Replacing antibody side chains at the surface of a streptococcal protein

The target was an NAD(P)-binding domain-containing protein from Streptococcus, possibly a single domain of it. The site was a helical stretch and its neighboring loops, where nonpolar side chains lay among positively charged ones. The binder was an antibody Fv.

Target sequence: MKIKRLIFISSVGSLNEVTQPFSRIALAAFKKLNPGYIEMHQRLVKVIESSDFDYTIIRPGSLINADKIAYSITHRDEPFKGLFVSRKSVADFVVNIIKSPNSYIQENIGLAE

Starting design: VH: EVQLQESGAELMKPGASVKISCKATGYTDDASIVEWIKQRPGHSLEWIGEIFEAENEIYYNEKVKGKVTFTADASSNTAYMQLSSLTSEDSAVYYCARLTLFGTYWGQGTTLTVSS VL: DIELTQSPATLSVTPGDSVSLSCRASQSVRANFHWYQQKSHESPRLLIKYALSSISGIPSRFSGSGSGTDFTLSINSVETEDFGVYFCQQDYDYPYTFGGGTKLDIK

In silico complex, binder last:
Amino acid sequence: MKIKRLIFISSVGSLNEVTQPFSRIALAAFKKLNPGYIEMHQRLVKVIESSDFDYTIIRPGSLINADKIAYSITHRDEPFKGLFVSRKSVADFVVNIIKSPNSYIQENIGLAE
Amino acid sequence: EVQLQESGAELMKPGASVKISCKATGYTDDASIVEWIKQRPGHSLEWIGEIFEAENEIYYNEKVKGKVTFTADASSNTAYMQLSSLTSEDSAVYYCARLTLFGTYWGQGTTLTVSS
Amino acid sequence: DIELTQSPATLSVTPGDSVSLSCRASQSVRANFHWYQQKSHESPRLLIKYALSSISGIPSRFSGSGSGTDFTLSINSVETEDFGVYFCQQDYDYPYTFGGGTKLDIK
């Protein structure tokens, strides 16, 4: 029997959820420098969400190297609020899912400080 | 240094239309959002709406829907706001502001006077 | 619409006094909150972005505090150039809104 638990790290902007002015400008600049990246994540998210995997999709904001672990979550149908999140914060969220494997089943979660 | 120059003061009759321009100079080809703000004499600032041409996004305050139209010309770095069916309540100073990754820049304001 | 309520409407102070201006949001705007100064016959000038962050070229006597719904702009040792009207603004949700303003007058 293959394992059906999937944790996928996607990207902010894959759900058209970015509404804050500075974040919209930053995302537009990122898309100009990285053509196709957000579109790729939009397609991948659609494929994963159509599956029967026990998935958790994580959409982090712009990743920074900081020692602080601080974040809030936004759900799939909520506007993404914030801009940055530390790599340690994303790792902490993933570890919390591993410790509680039935948490966030078939959910798409935005992370930002 | 980015500078925003708005079109000059306007004196208009009720029922007319006016188009206010907001030209950016010193601007490079960066993504930016243009905000439009109204200020009637003795009143606070009112957000009219915004245009983000790079993303084909336009948002209007519902209070001005049907009165205001935003356009932009990327080749001249100029944003426009057209106000239609002018009334005395449209008499105000109109500001444009351009939000960029590097800062927020304001035009000098365009005074619109609508009188019979 | 998110309503921003500024108080007081007017402050009359002597140069050298320290003051605090209050702005309260009708719902949480987290840190999507900004302070502007407007002097007579001038465009607004951004003083503090994201509730707390200073702006290059703005005197250090200006500082911001608060998050969520309750925000304060502090001016330590007011100078004559500081007189004017101060507005708070939120850009958390559409429509973006401004407070009614606090006028800082010379006593």
């Amino acid at each position: 029997m293959k394992i059906k638990r999937l944790i996928f790290i996607s990207s902010v902007g894959s759900l058209n959820e970015v509404t804050q002015p500075f974040s919209r400008i930053a995302l537009a600049a990122f898309k100009k420098l990285n053509p196709g990246y957000i579109e790729m994540h939009q397609r991948l998210v659609k494929v994963i969400e159509s599956s029967d995997f026990d998935y958790t999709i994580i959409r982090p904001g712009s990743l920074i190297n900081a020692d602080k672990i601080a974040y809030s979550i936004t759900h799939r149908d909520e506007p993404f609020k914030g801009l940055f999140v530390s790599r340690k914060s994303v790792a902490d969220f993933v570890v919390n899912i591993i410790k509680s494997p039935n948490s966030y089943i078939q959910e798409n979660i935005g992370l930002a400080e | 240094e980015v500078q925003l120059q708005e079109s000059g003061a306007e004196l208009m009759k009720p029922g007319a239309s006016v188009k206010i321009s907001c030209k950016a100079t010193g601007y490079t080809d960066d993504a930016s959002i243009v905000e439009w703000i109204k200020q009637r004499p003795g009143h606070s600032l009112e957000w009219i709406g915004e245009i983000f041409e790079a993303e084909n996004e336009i948002y209007y305050n519902e209070k001005v829907k049907g009165k205001v139209t935003f356009t932009a010309d990327a080749s001249s770095n100029t944003a426009y706001m057209q106000l239609s069916s002018l009334t005395s309540e449209d008499s105000a100073v109109y500001y444009c502001a351009r939000l960029t990754l590097f800062g927020t820049y304001w035009g000098q304001g365009t005074t619109l006077t609508v009188s019979s | 619409d998110i309503e921003l309520t500024q108080s007081p409407a007017t402050l009359s102070v002597t140069p050298g006094d320290s003051v605090s201006l209050s702005c309260r949001a009708s719902q949480s705007v987290r840190a999507n909150f900004h302070w502007y100064q407007q002097k007579s016959h001038e465009s607004p000038r951004l003083l503090i972005k994201y509730a707390l962050s200073s702006i290059s070229g703005i005197p250090s006597r200006f500082s911001g505090s608060g998050s969520g719904t309750d925000f304060t702009l502090s001016i330590n040792s007011v100078e004559t150039e500081d007189f004017g009207v101060y507005f708070c603004q939120q850009d958390y949700d559409y429509p973006y809104t401004f407070g009614g303003g606090t006028k800082l007058d010379i006593k």

H: and L: mark the antibody's heavy and light chains, each numbered sequentially, and unprefixed residues belong to the target. Every outcome here was computed from predicted structures, and nothing was measured. Each variant was built on and compared with the reference, the best design so far.

The first variant combined H:F52→W in CDR-H2 with H:T100→A in CDR-H3, and it underperformed badly in silico. H:F52 had packed against R24, I25 and A28, while H:T100 only grazed F22 and I25. The variant could not be placed reliably on the target. Tryptophan may have been too bulky for this helical face, but the threonine replacement could also have been responsible.

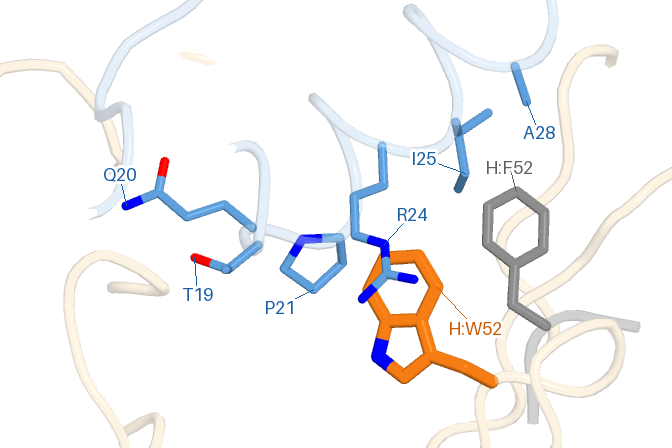
H:F52→W is shown near R24, I25 and A28, with the old side chain gray, the new one orange and target residues blue. Here and below, any dashes link polar atoms that lie close in one sampled model; the discussion ignores those that don't recur across predictions.

H:E55→W in CDR-H2 with L:Y92→Q in CDR-L3 was predicted to weaken binding. Tryptophan lay against R24, L27 and A28 but gave up the glutamate's salt bridge to K31. Glutamine kept the backbone hydrogen bond to Q20 and lost the tyrosine's contacts with K81. H:F52 also lost I25, and L:N32 its hydrogen bond to Q20. A new H:D30 salt bridge to K32 apparently did not compensate.

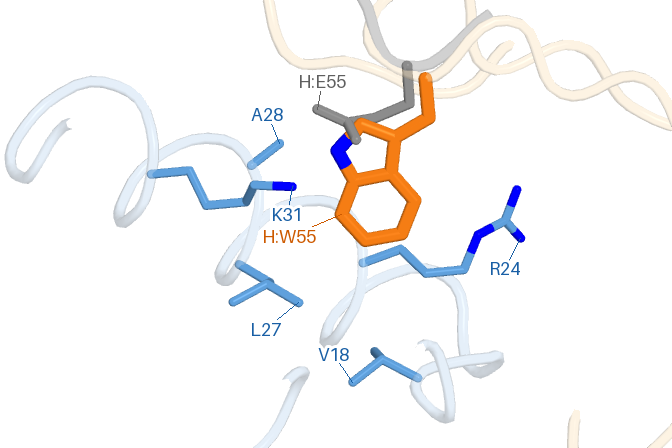
H:E55→W is shown with R24, L27, A28 and K31.

With H:E50→F in CDR-H2, H:T100→G and L:Y92→F, the design was predicted to bind far more weakly. No dependable pose emerged. Phenylalanine could not reproduce the salt bridge from H:E50 to R24, and glycine may have loosened CDR-H3, although neither effect was isolated.

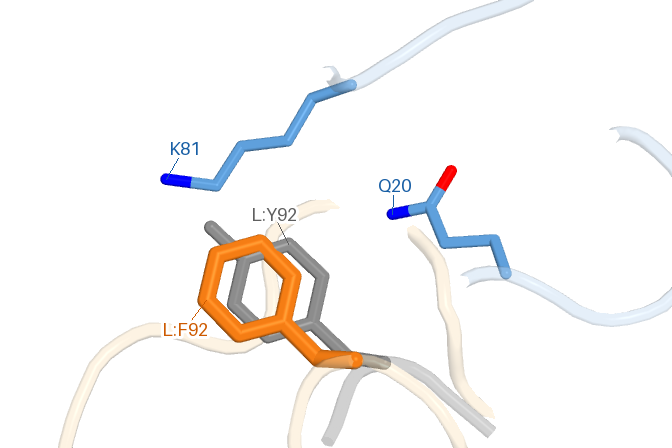
L:Y92→F is shown with Q20 and K81.

H:E55→F and H:E57→Y in CDR-H2, together with H:T100→W, also underperformed severely in silico. The glutamates had paired with K31 and R24, so the variant exchanged complementary charges for bulky rings. That may explain why its position on the target was uncertain, as might crowding by the tryptophan.

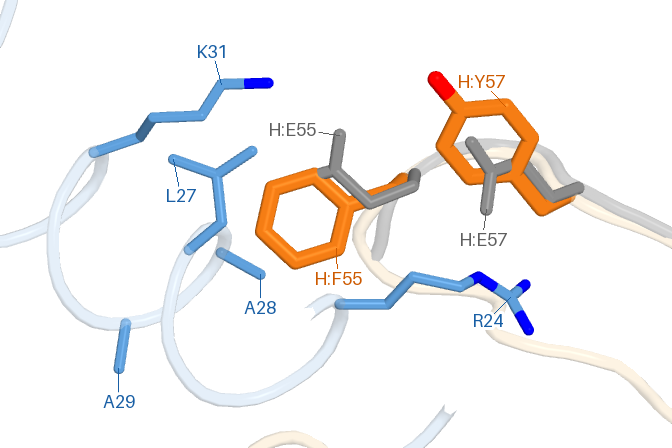
H:E57→Y and H:E55→F are shown near R24, A28 and K31, with the variant laid onto the earlier design's pose.

Combining H:A31→V in CDR-H1 with H:F52→Y and H:E55→Y was predicted to weaken binding greatly. The alanine had only brushed I25 and A28. Tyrosines added a hydroxyl to the ring packed on the helix and removed the charge facing K31. Without a trustworthy pose, the cause remained open.

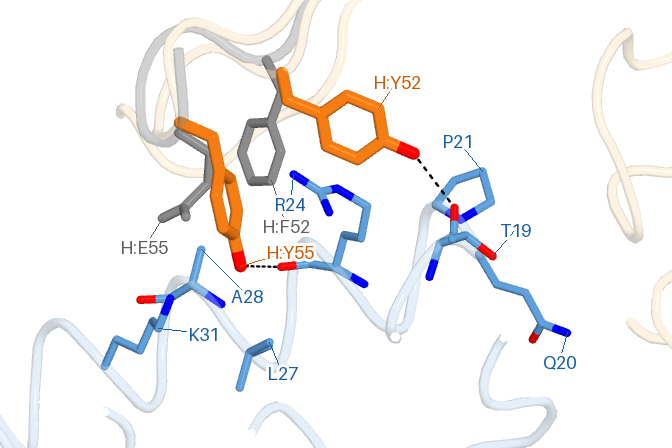
H:F52→Y and H:E55→Y are shown with R24, A28 and K31.

The variant carrying H:D29→E in CDR-H1, H:Y59→S in CDR-H2 and L:D91→T in CDR-L3 underperformed in silico. The heavy-chain replacements lost faint contacts with K32 and R24, respectively. Threonine packed on P21 as aspartate had, and H:D30 gained a salt bridge to K32. These small shifts did not clearly explain the decline.

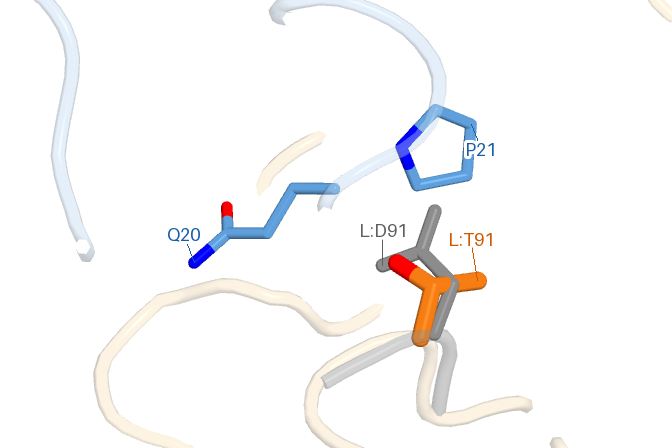
L:D91→T is shown with Q20 and P21.

L:R30→S in CDR-L1 with L:Y92→L was predicted to strengthen binding. Both old residues had packed on K81, and the tyrosine's backbone had hydrogen-bonded to Q20 and K81. Neither new residue held a steady contact, and L:Y96 lost its packing on P21, so the contacts did not account for the gain. Removing an arginine from beside a lysine may have relieved charge repulsion. This variant became the reference.

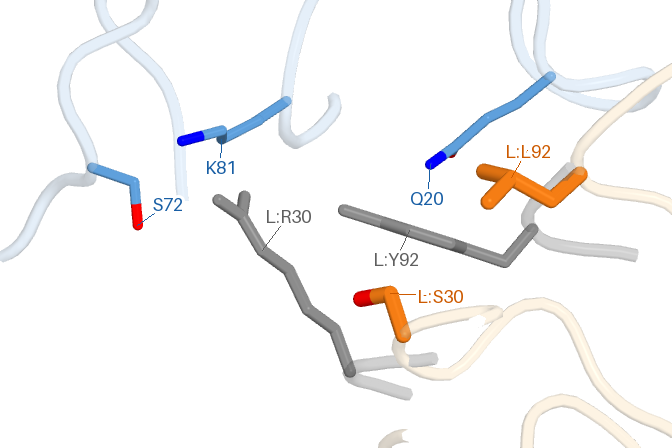
L:Y92→L and L:R30→S are shown with Q20, S72 and K81.

H:Y59→F with L:N32→G in CDR-L1 left predicted binding essentially unchanged. Phenylalanine grazed R24 just as tyrosine had. Glycine gave up the asparagine's hydrogen bond and packing with Q20, but L:Y50 and L:D91 formed hydrogen bonds to Q20, perhaps making up the difference. The reference was kept.

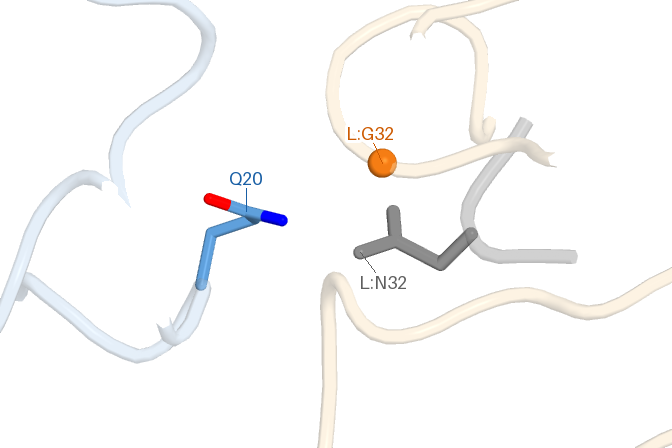
L:N32→G is shown beside Q20.

A variant with H:E50→W, L:D91→V and L:Y94→Q, the latter two in CDR-L3, was predicted to bind much more weakly. Tryptophan packed on P21 and R24 in place of the salt bridge, valine stayed on P21, and glutamine lost the tyrosine's hydrogen bond to R24. New light-chain contacts with T19, F22 and P79 were evidently insufficient. Stripping polar partners from R24 was a plausible cause, since a partly buried arginine needs them.

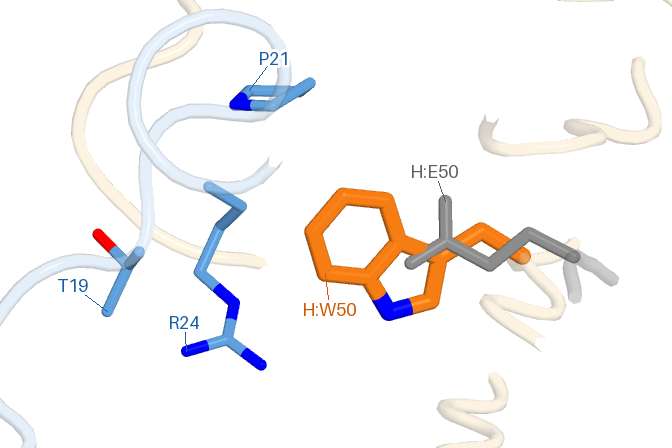
H:E50→W is shown with T19, P21 and R24.

H:E57→S with L:N32→Y performed about as well as the reference in silico. Serine lost the salt bridge to R24, but H:E55 left A28 and K31 to pair with R24 instead. Tyrosine packed on Q20 without the asparagine's hydrogen bond. The glutamate's shift suggested that a neighboring acid could cover for H:E57. Neither replacement was retained.

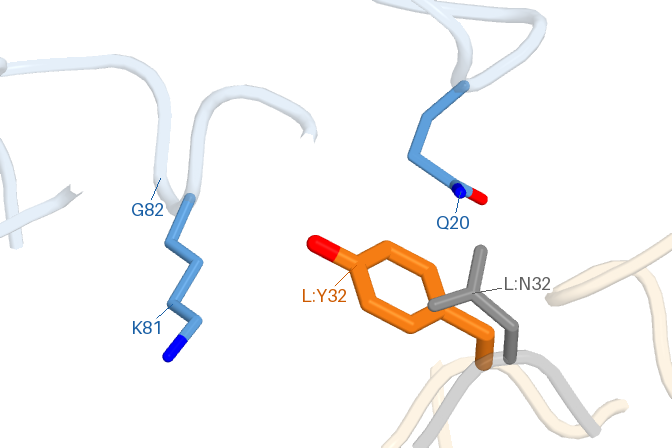
L:N32→Y is shown with Q20, K81 and G82.

Weaker binding was predicted for H:F52→L and H:L101→V in CDR-H3, combined with L:Y50→D in CDR-L2. Leucine at H:52 kept R24 but lost I25 and A28. H:L101 had covered F22, I25 and A26, whereas the shorter valine only skimmed I25. Aspartate lost the tyrosine's faint contact with F22. Although L:Y96 regained P21, the smaller side chains probably left the nonpolar helical face poorly covered.

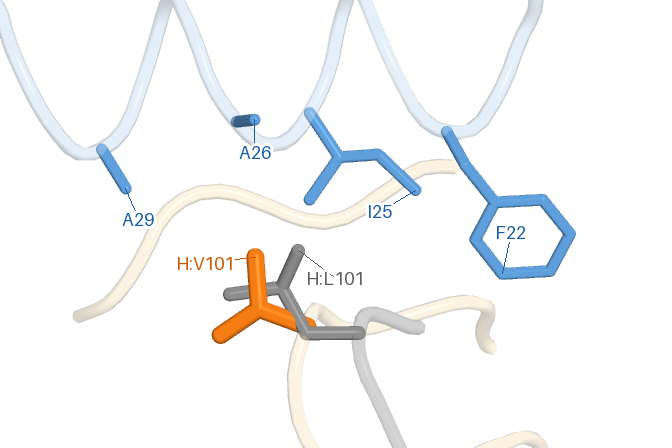
H:L101→V is shown with F22, I25, A26 and A29.

L:A31→I and L:N32→F in CDR-L1, together with L:Y94→P, outperformed the reference in silico. Isoleucine reached L83, where alanine had made no lasting contact. Phenylalanine traded the hydrogen bond to Q20 for packing across Q20, K81 and G82. Proline lost the hydrogen bond to R24 and only brushed T19, but H:Y59 now packed on R24 and the L:L92 backbone bonded to T19 and Q20. Broader coverage of the target's loops probably helped, and all three replacements entered the reference.

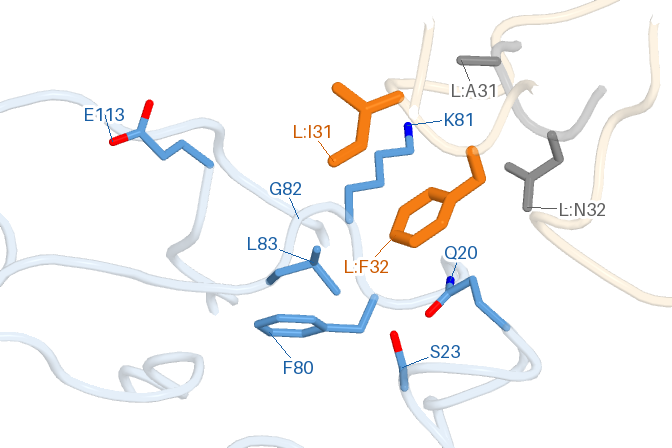
L:N32→F and L:A31→I are shown with Q20, K81, G82 and L83.

L:S30→F, L:F32→L and the CDR-L3 replacement L:D93→Y were together predicted to weaken binding. Position L:30 moved from K81, which serine had come to touch, to G82 and E113. Leucine at L:32 contacted Q20 and L83 but lost K81 and G82, while tyrosine kept the aspartate's packing on T19 and P79. The L:L92 backbone lost its bond to Q20, and L:D91 gained one. A flat ring at L:32 may have fitted the loop better than a branched chain.

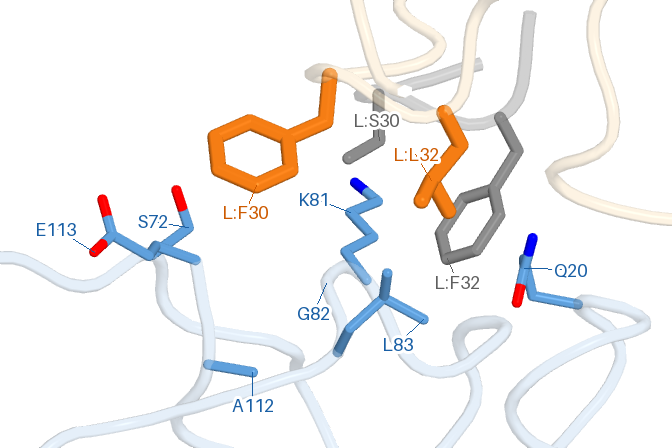
L:F32→L and L:S30→F are shown with Q20, K81, G82, L83 and E113.

The variant with H:A31→L, L:I55→M in CDR-L2 and L:D93→A was predicted to bind more tightly. Where alanine had scarcely reached I25, leucine packed on A28, A29 and K32. Small alanines on a helix leave room for a larger nonpolar partner, making this the likeliest source of the gain, though it was not tested alone. Position L:55 made no steady contact before or after, and L:A93 kept P79 while losing T19. This became the new reference.

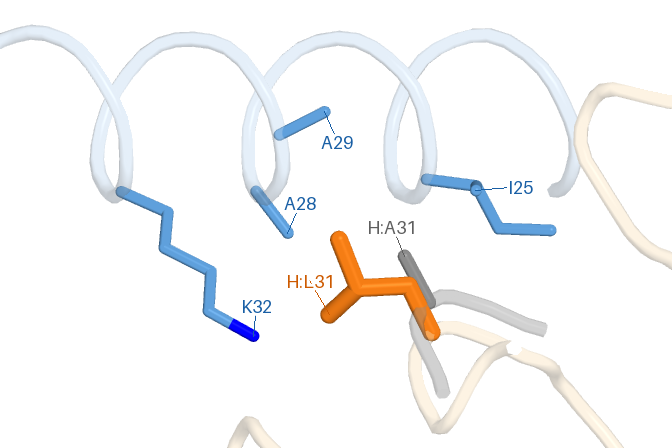
H:A31→L is shown with I25, A28, A29 and K32.

H:D30→F in CDR-H1 with L:S30→Q and L:F32→N underperformed in silico. Phenylalanine lost the salt bridge that H:D30 by then made with K32, and glutamine stayed on K81. Asparagine restored the hydrogen bond to Q20 but surrendered the ring's packing on K81, G82 and L83. L:I31 and L:Y50 also lost L83, and the L:L92 backbone lost Q20. The recovered bond seemed a poor exchange for these contacts.

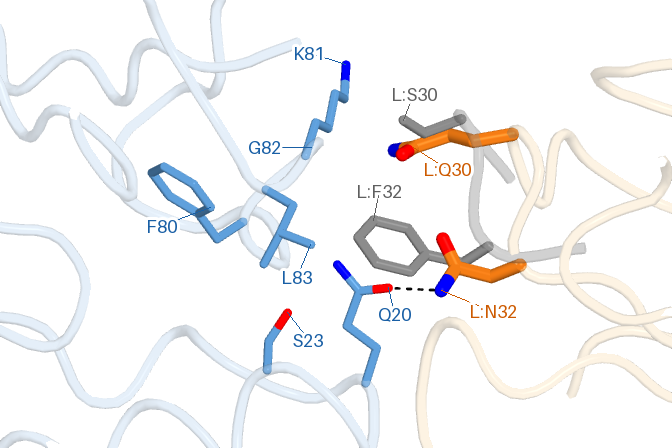
L:F32→N and L:S30→Q are shown with Q20, K81, G82 and L83.

Predicted binding held level with H:A54→V in CDR-H2 and H:F102→E in CDR-H3. Neither position contacted the target consistently before or after, which probably explained why even exchanging a ring for a charge mattered little. The reference stayed as it was.

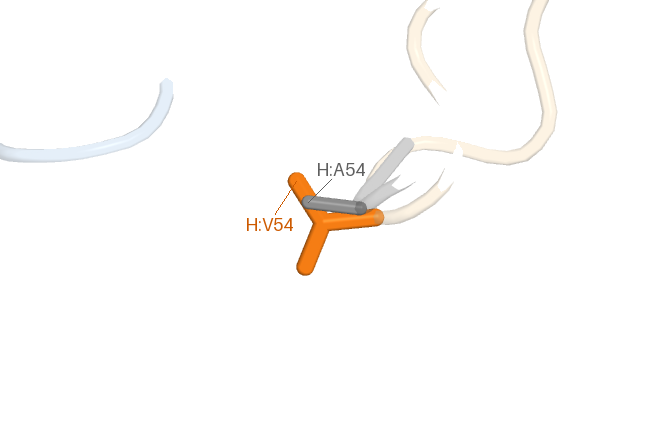
H:A54→V is shown, with no target residue close enough to be drawn.

H:I33→E in CDR-H1, L:I31→L and L:Y50→W gave a design predicted to bind more weakly. Glutamate kept the isoleucine's packing on P21 and I25 and formed a salt bridge to R24, but H:E57 lost its own, and H:F52 and H:E55 lost A28. Both light-chain replacements kept L83, while the tryptophan, H:L99, L:H34 and L:L46 gained F22. Another acid beside nonpolar residues may have disturbed the fit more than it helped.

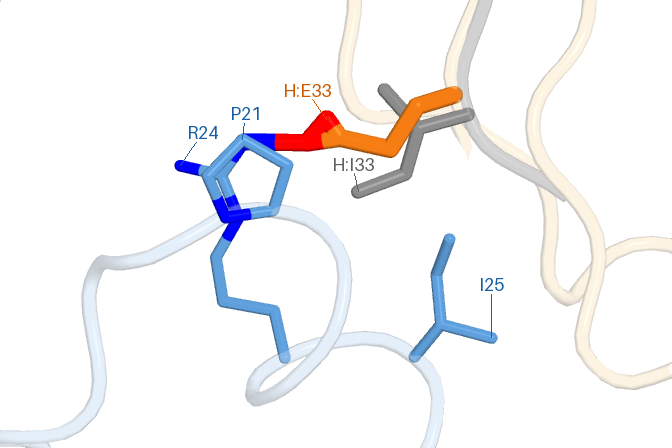
H:I33→E is shown with P21, R24 and I25.

H:D29→S, H:A54→V and the CDR-H3 replacement H:T104→V made no clear difference in silico. Positions H:29 and H:54 still had no steady target contact. H:V104 newly packed on F22, as did H:L99, L:H34 and L:K49, but H:L101 lost F22 and L:S30 lost K81. Packing appeared to have been redistributed without net benefit, and the reference was kept.

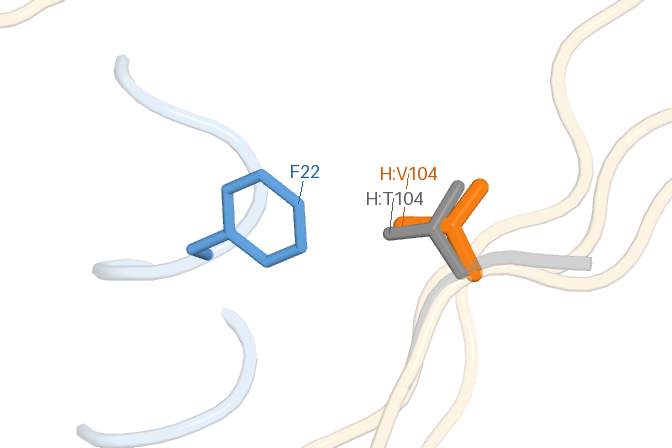
H:T104→V is shown beside F22.

The best design overall therefore carried H:A31→L, L:R30→S, L:A31→I, L:N32→F, L:I55→M, L:Y92→L, L:D93→A and L:Y94→P. It far outperformed the starting design in silico, and its interface was predicted with confidence.

Final design: VH: EVQLQESGAELMKPGASVKISCKATGYTDDLSIVEWIKQRPGHSLEWIGEIFEAENEIYYNEKVKGKVTFTADASSNTAYMQLSSLTSEDSAVYYCARLTLFGTYWGQGTTLTVSS VL: DIELTQSPATLSVTPGDSVSLSCRASQSVSIFFHWYQQKSHESPRLLIKYALSSMSGIPSRFSGSGSGTDFTLSINSVETEDFGVYFCQQDLAPPYTFGGGTKLDIK

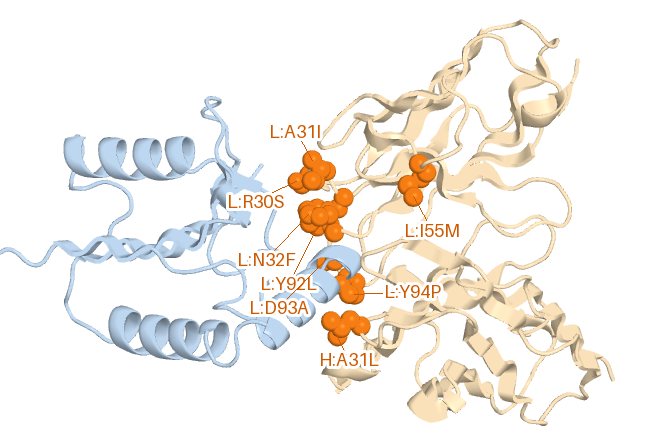
The whole final complex is shown with the target pale blue, the binder pale orange and side chains that differ from the start as orange spheres.

The predictions favored nonpolar packing along the target's helix, bordered by acidic side chains. H:I33, H:F52 and H:L101 covered the surface around I25, and H:L31 extended that cover to A28, A29 and K32. H:E50 and H:E57 paired with R24, H:E55 with K31, and H:D30 with K32. On the loops, the predictions favored a phenylalanine at L:32 spanning Q20 and K81 to L83, with L:I31 and L:Y50 also on L83. They favored a small, uncharged L:S30 beside K81 and a CDR-L3 that packed on P21 and P79, with backbone hydrogen bonds from L:L92 to T19 and Q20.

Because replacements came in groups, the cautions apply to combinations. The predictions disfavored variants with aromatic rings in place of H:E50 or H:E55, any tested replacement of H:F52 or H:T100, a shorter side chain at H:101, an added acid at H:33, or loss of the ring at L:32 once it was in place. Simply adding contacts around F22 brought no predicted gain. The favored binder kept acidic partners for R24 and close packing on the helix while extending nonpolar contact toward L83.